Engineer: The target is the phosphocarrier protein HPr from Alphaproteobacteria: MSENATGSATILDPTGLHARPAVKLARLAKTFDCSVEVAASPEGAWINAKSTNSLMKMKARNGAAIFIRARGAGADSAVCELVALISSNFGDD

The starting nanobody, numbered sequentially along its chain, is: QVQLVESGGGMVQPGGSLRLSCAASGFTDSFLVDSWVRRAPGKGPEWVSTIILSRGSISYADSVKGRFTISRDNAKNTLYLQMNSLKPEDTALYYCARVDRSSSSYSGIHWGQGTQVTVSS

The predicted pose of the binder on its target:
């Protein structure tokens, strides 16, 4: 049976989820074998977190909540790492 | 060997207070961002608070604003979370997390083992 995991974090970048943070998010998401999706609300719509273009189309602004879900092997670790990345403002100073 | 160790959790009644600590050791690089993240029973990780030292900026999740205060003692290399007016919804395992500024890979994401906070009558 595949594992399911969820988590949440908030966009801290003053410009929102623009190209640079979107690339970082998608790049990390691509390292996981499980499916990884994000949404602006807990009900969806869910989008592919491994797609930079789709992430940018969310137009998530500073202060926006991001909900994360993953399904498959390693789903819990994937969600934890993505929450940490977003929560750290993508390692940006 | 880098390590983050959380402490200060415990059982407390609603309305009570706790102060969590996260002691960091073994880090050789400068670090700029520390966060608190929590996992409620049966739930995934939820961001709580972040401090970015280089900017002097502090951010909180809406659910904890006005009740929780993040701070850091640079001399002791220790991160704190003062939690006041605790609610049963705050029951969770609380982790500190650190992301190294210099990491070009995601191997720079570090977590502690967590400290349990239980708020019940």
């Amino acid at each position: 049976m595949s594992e399911n995991a969820t988590g949440s974090a908030t966009i801290l970048d003053p410009t929102g989820l623009h190209a640079r943070p979107a690339v970082k998010l998608a790049r990390l998401a691509k390292t996981f074998d499980c499916s990884v999706e994000v949404a602006a609300s807990p009900e969806g719509a869910w989008i592919n977190a491994k797609s930079t273009n789709s992430l940018m189309k969310m137009k998530a602004r500073n202060g926006a909540a991001i909900f994360i879900r993953a399904r498959g092997a390693g789903a819990d670790s994937a969600v934890c790492e993505l929450v940490a990345l977003i929560s750290s403002n993508f390692g940006d100073d | 060997q880098v390590q983050l160790v959380e402490s200060g959790g415990g059982m407390v009644q609603p309305g009570g207070s706790l102060r969590l600590s996260c002691a960091a050791s073994g880090f050789t690089d400068s670090f700029l961002v520390d966060s608190w993240v929590r996992r409620a029973p049966g739930k995934g990780p939820e961001w709580v608070s972040t401090i970015i030292l280089s900017r002097g900026s502090i951010s909180y999740a809406d659910s904890v604003k006005g009740r929780f205060t993040i701070s850091r003692d640079n001399a002791k290399n220790t991160l704190y979370l003062q939690m006041n007016s605790l609610k049963p919804e705050d029951t969770a395992l609380y982790y500190c997390a650190r992301v190294d500024r210099s990491s070009s890979s995601y191997s720079g994401i570090h977590w502690g083992q967590g400290t349990q906070v239980t708020v019940s009558s």

Analyst: All structures and binding effects here are computed rather than measured, and may be mistaken.

Engineer: Would V99→S in CDR3 be expected to raise or lower binding relative to the start?

Analyst: Neither; binding likely stays level. Valine rests against target S88 and G91, while serine only grazes G91. Binder R101 loses its salt bridge to target D93, but binder I109 gains target A84 and L85, perhaps compensating. The start remains the working design.

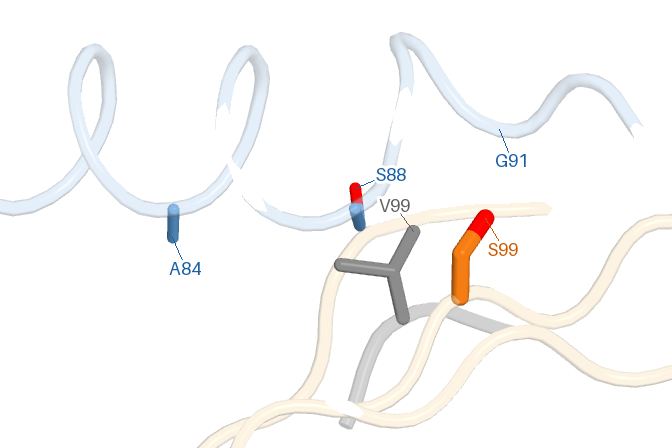
V99→S, with the old side chain gray, the new one orange, and target A84, S88 and G91 blue. Each close-up shows one of several predicted models, with close polar atoms joined by dashes; the description keeps to bonds found in a majority of the models.

Engineer: Tell me whether V33→Y in CDR1 leaves predicted binding better or worse.

Analyst: Far worse, by prediction. Valine sits against target S88, and with tyrosine no reliable binding arrangement emerges. The ring may be too large.

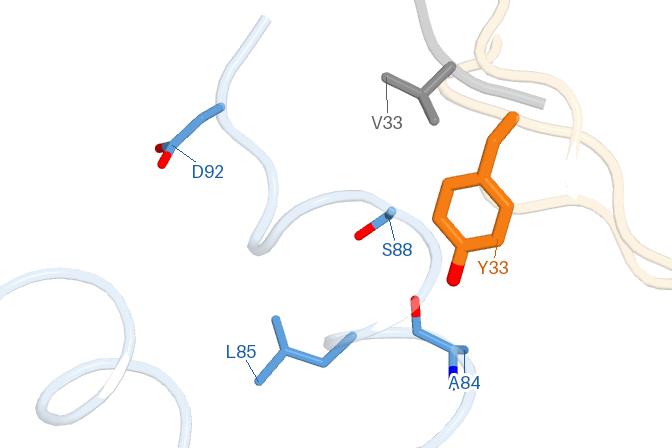
V33→Y with target A84, L85, S88 and D92.

Engineer: How would you describe the impact of V33→S, S59→V and Y106→D, one in each CDR?

Analyst: Strongly negative, most likely. Serine keeps target S88 and valine settles against target L12, but position 106 leaves target R27, and binder R101 loses its salt bridge. No single substitution can be blamed.

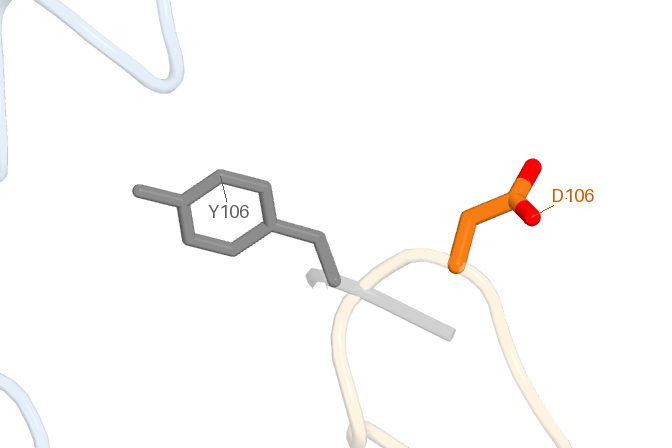
Y106→D, with the old binder laid onto the new pose.

Engineer: Is I52→F in CDR2 expected to strengthen binding?

Analyst: No, predicted binding gets much weaker. Isoleucine just brushes target N89, and the phenylalanine variant cannot be placed with confidence. So light a contact does not explain the drop.

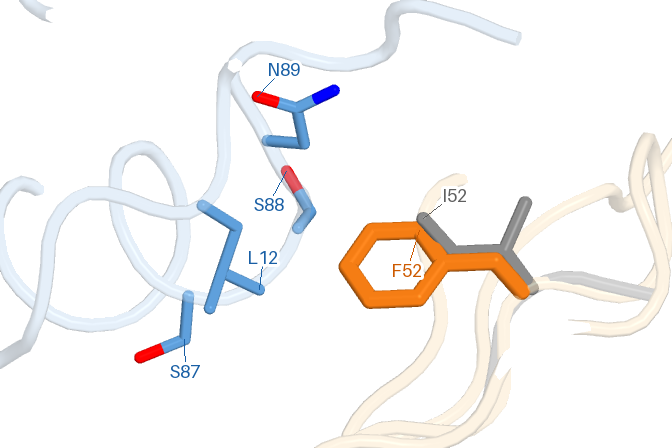
I52→F laid onto the earlier pose, with target L12, S87, S88 and N89.

Engineer: Gain, loss or no change from R101→H in CDR3?

Analyst: No change is expected. Arginine's salt bridge to target D93 gives way to a faint contact with target G91, suggesting the bridge is dispensable here. R101 stays.

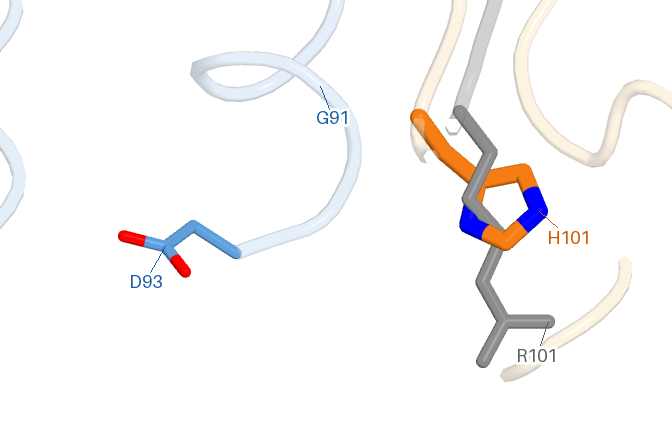
R101→H with target G91 and D93.

Engineer: Which direction does computed binding move with S104→E in CDR3?

Analyst: Upward, as modelled. Serine has no lasting partner, whereas glutamate just reaches target K24 and may suit the positive patch around it. Binder S59 and I109 also gain contact with target L12 and L85, respectively. This becomes the working design.

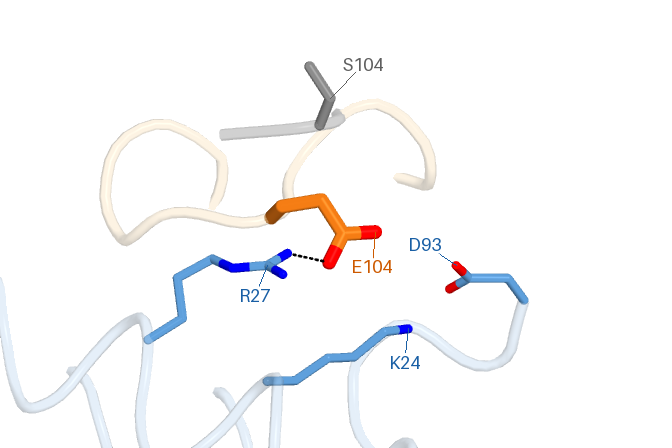
S104→E with target K24, R27 and D93.

Engineer: Would I52→Y and S54→R in CDR2, with I109→D in CDR3, be expected to raise or lower binding from there?

Analyst: Neither, most likely, though the nanobody docks differently. Position 52 trades target N89 for a hydrogen bond to target S88. Position 109 trades target E81 and L85 for a hydrogen bond to target T10, and 54 remains unengaged. The working design stands.

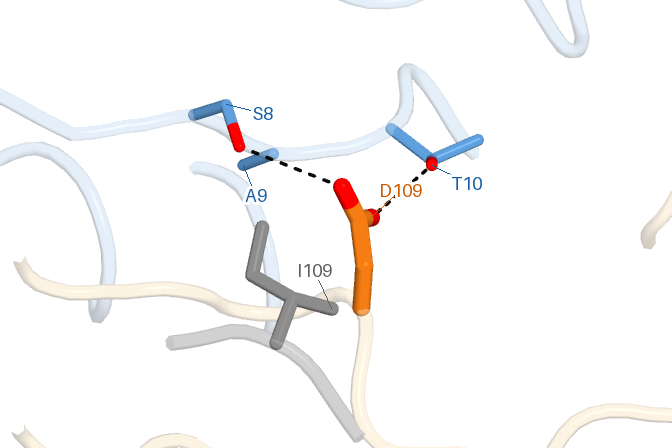
I109→D with target S8, A9 and T10, the old binder laid onto the new pose.

Engineer: Is modelled binding better or worse with S59→D in CDR2 and I109→L in CDR3?

Analyst: Much worse, by prediction, with no convincing complex. Beforehand, binder S59 lies against target L12, and binder I109 against target E81 and L85. A charge beside the hydrophobic L12 or altered branching at 109 could be responsible.

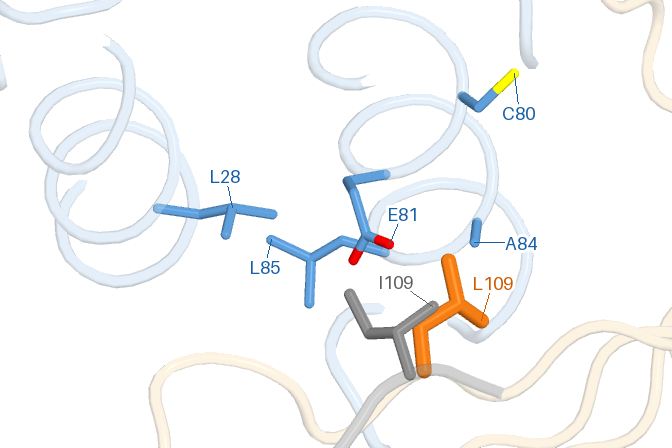
I109→L laid onto the earlier pose, with target L28, E81, A84 and L85.

Engineer: What is the impact of E104→G in CDR3?

Analyst: Very negative, most likely. The nanobody adopts another pose, and position 104 skims target T6 instead of K24. Serine also lacked the charge yet held the original pose, so glycine's flexibility may contribute.

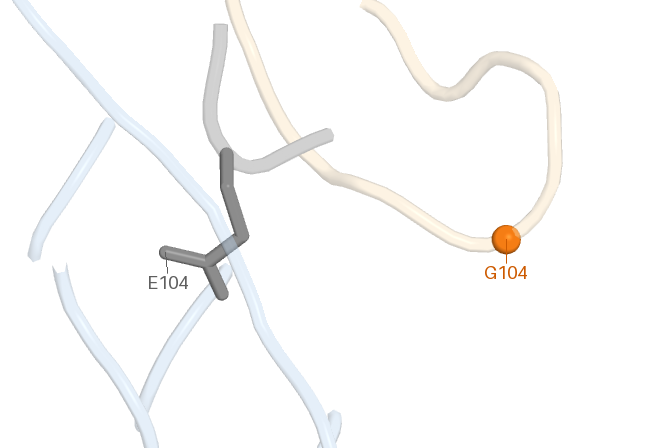
E104→G, with the old binder laid onto the new pose.

Engineer: Are S35→E, I52→H and Y106→K, across the three CDRs, predicted to strengthen binding?

Analyst: No, computed binding weakens sharply, and no dependable pose appears. In the working design, S35 hydrogen-bonds to the backbone of target S87, I52 meets target N89, and Y106 grazes target L28. Burying glutamate at 35 could be costly, but this trial does not isolate it.

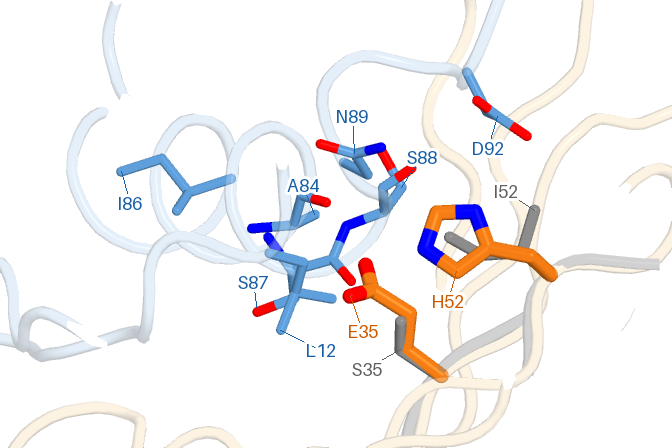
S35→E and I52→H laid onto the earlier pose, with target L12, S87, S88 and N89.

Engineer: Gain, loss or no change from T50→H in CDR2?

Analyst: A large predicted loss. Histidine keeps threonine's contact with target L12 and its hydrogen bond to the backbone of target S87. However, the pose shifts: binder S35 loses its own bond to that backbone, and framework V37 and P45 leave target V83. The bigger ring may lever them away.

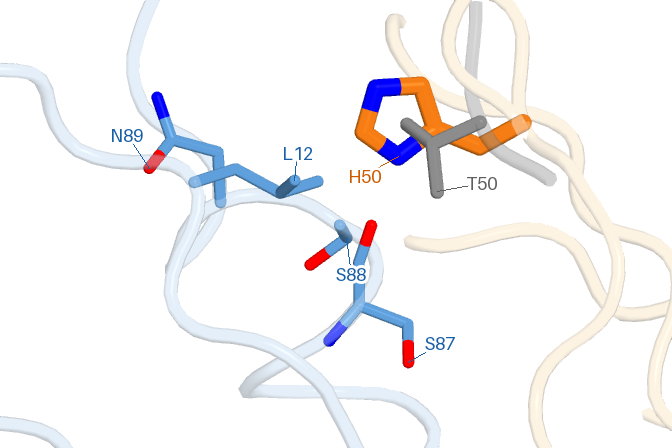
T50→H with target L12, S87, S88 and N89.

Engineer: Which way does modelled binding move with S30→H in CDR1, plus L53→P and R55→N in CDR2?

Analyst: Upward, by prediction, and all three enter the working design. Positions 30 and 53 have no stable target contact before or after. Position 55 exchanges a salt bridge with target D92 for a light touch on target D93. The contacts do not explain the gain.

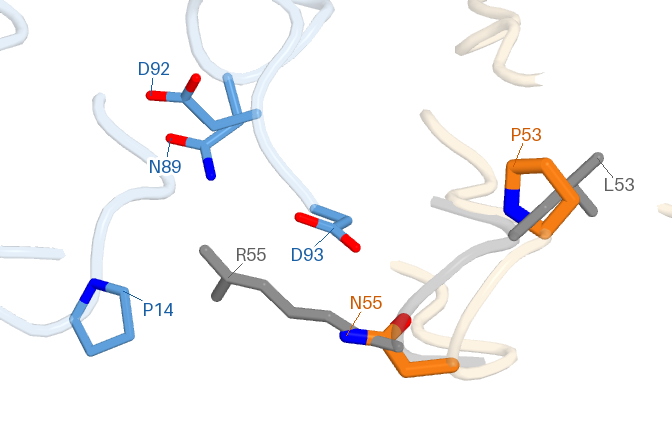
R55→N and L53→P with target P14, N89, D92 and D93.

Engineer: Would F31→D, N55→R and V99→L, one per CDR, be expected to raise or lower binding?

Analyst: Lower it greatly, most likely. Position 31 loses its slight contact with target G91. Yet arginine hydrogen-bonds to the backbone of target D93, and leucine reaches target G91 while keeping S88. Added contacts need not mean a better design, and the cause is unclear.

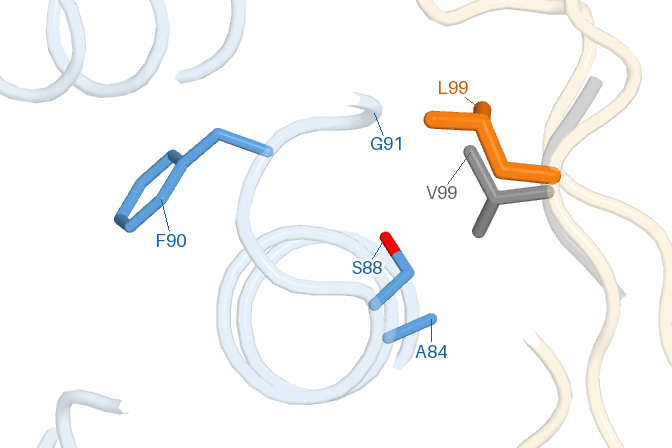
V99→L with target A84, S88, F90 and G91.

Engineer: Tell me whether V33→A in CDR1 leaves predicted binding better or worse than in the working design.

Analyst: Far worse, as modelled. Valine covers target S88 and G91, alanine only S88. Binder S35 also loses its hydrogen bond to target S87, and binder T50 leaves target L12. Since tyrosine fares badly too, this site seems to need valine's intermediate size.

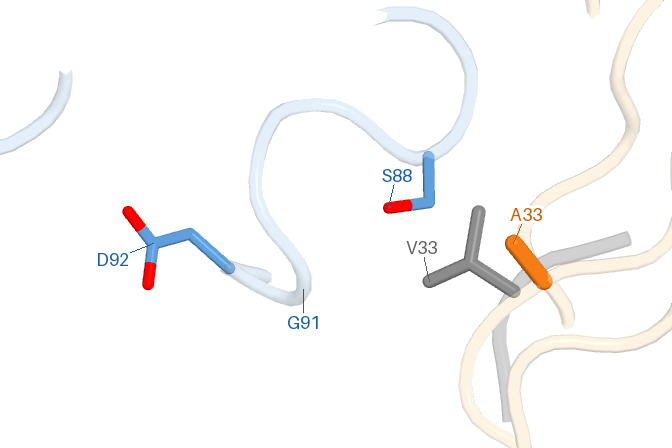
V33→A with target S88, G91 and D92.

Engineer: How would you describe the impact of V99→F, R101→K and S103→G in CDR3?

Analyst: Strongly negative, most likely. Phenylalanine adds target G91 to S88, lysine turns a glancing contact with target D93 into a salt bridge, and 103 stays unengaged. Binder S54 loses its hydrogen bond to D93. Both trials that enlarge 99 fare badly, hinting at crowding, but each carries other substitutions.

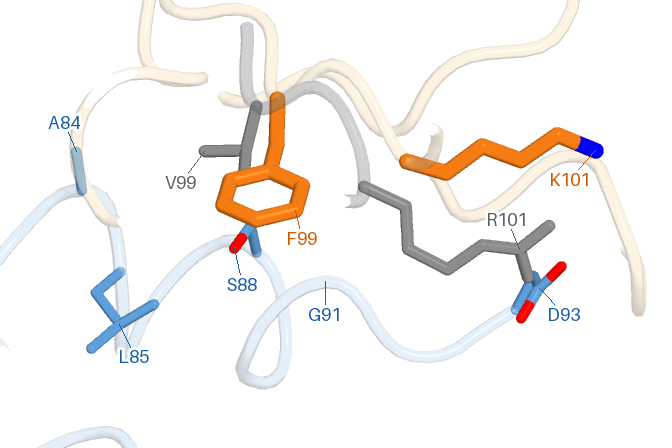
V99→F and R101→K with target A84, L85, S88, G91 and D93.

Engineer: Are F31→Y in CDR1 and Y106→S in CDR3 expected to strengthen binding?

Analyst: Yes, predicted binding strengthens, and both are kept. Position 31 gives up its faint touch on target G91. Y106 lies against target L28 and L85 and hydrogen-bonds to the backbone of target K24; serine instead hydrogen-bonds to target E81. Binder S35 switches its hydrogen bond to target S88, and binder A97 meets target A84. The smaller residue may let CDR3 settle, though neither substitution is tested alone.

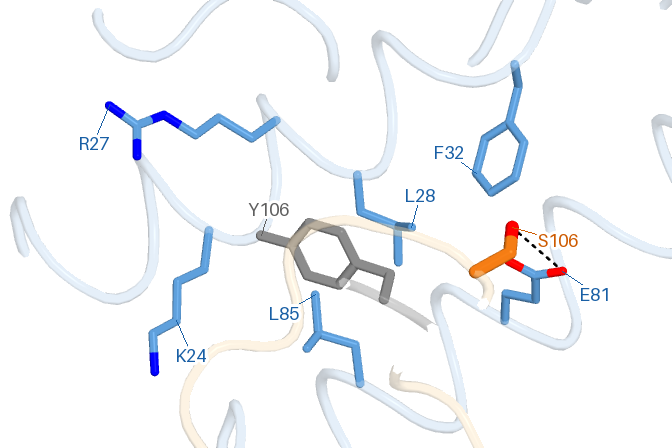
Y106→S with target K24, R27, L28, E81 and L85.

Engineer: Which design is best overall?

Analyst: The one carrying S30→H, F31→Y, L53→P, R55→N, S104→E and Y106→S, predicted to bind far better than the start: QVQLVESGGGMVQPGGSLRLSCAASGFTDHYLVDSWVRRAPGKGPEWVSTIIPSNGSISYADSVKGRFTISRDNAKNTLYLQMNSLKPEDTALYYCARVDRSSESSSGIHWGQGTQVTVSS

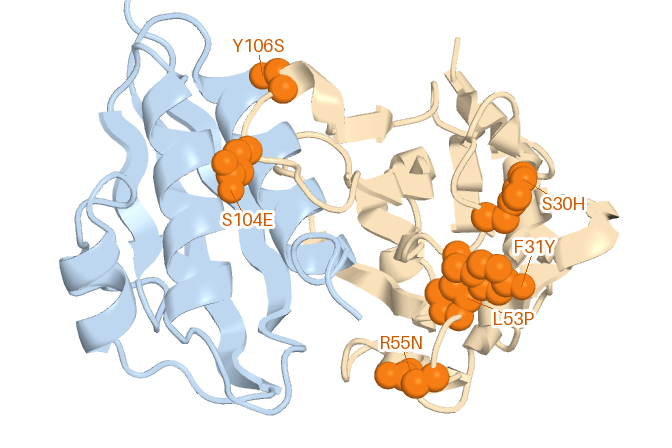
The final complex, with the target pale blue, the binder pale orange, and side chains that differ from the start as orange spheres.

Engineer: What does this target want from a binder?

Analyst: The favored models rest on a framework core that no trial varies. Binder P45 and W47 form backbone hydrogen bonds with target strand residue S8. Hydrophobic V37, P45 and W111 cover the target helix around C80, V83 and A84, while binder R39 pairs with target D76.

In the binder's loops, the predictions favor valine at 33, threonine at 50, and glutamate at 104, which ends up salt-bridged to target R27. With less direct support, they favor small hydrogen-bonding residues at 35 and 106 and a compact one at 99. Binder I109 supplies hydrophobic contact with target L28 and L85, while the salt bridge from binder R101 appears optional.

The predictions disfavor rings at 33 and 50, alanine at 33, glycine at 104, and phenylalanine at 52, although tyrosine there is tolerated alongside other substitutions in a different pose.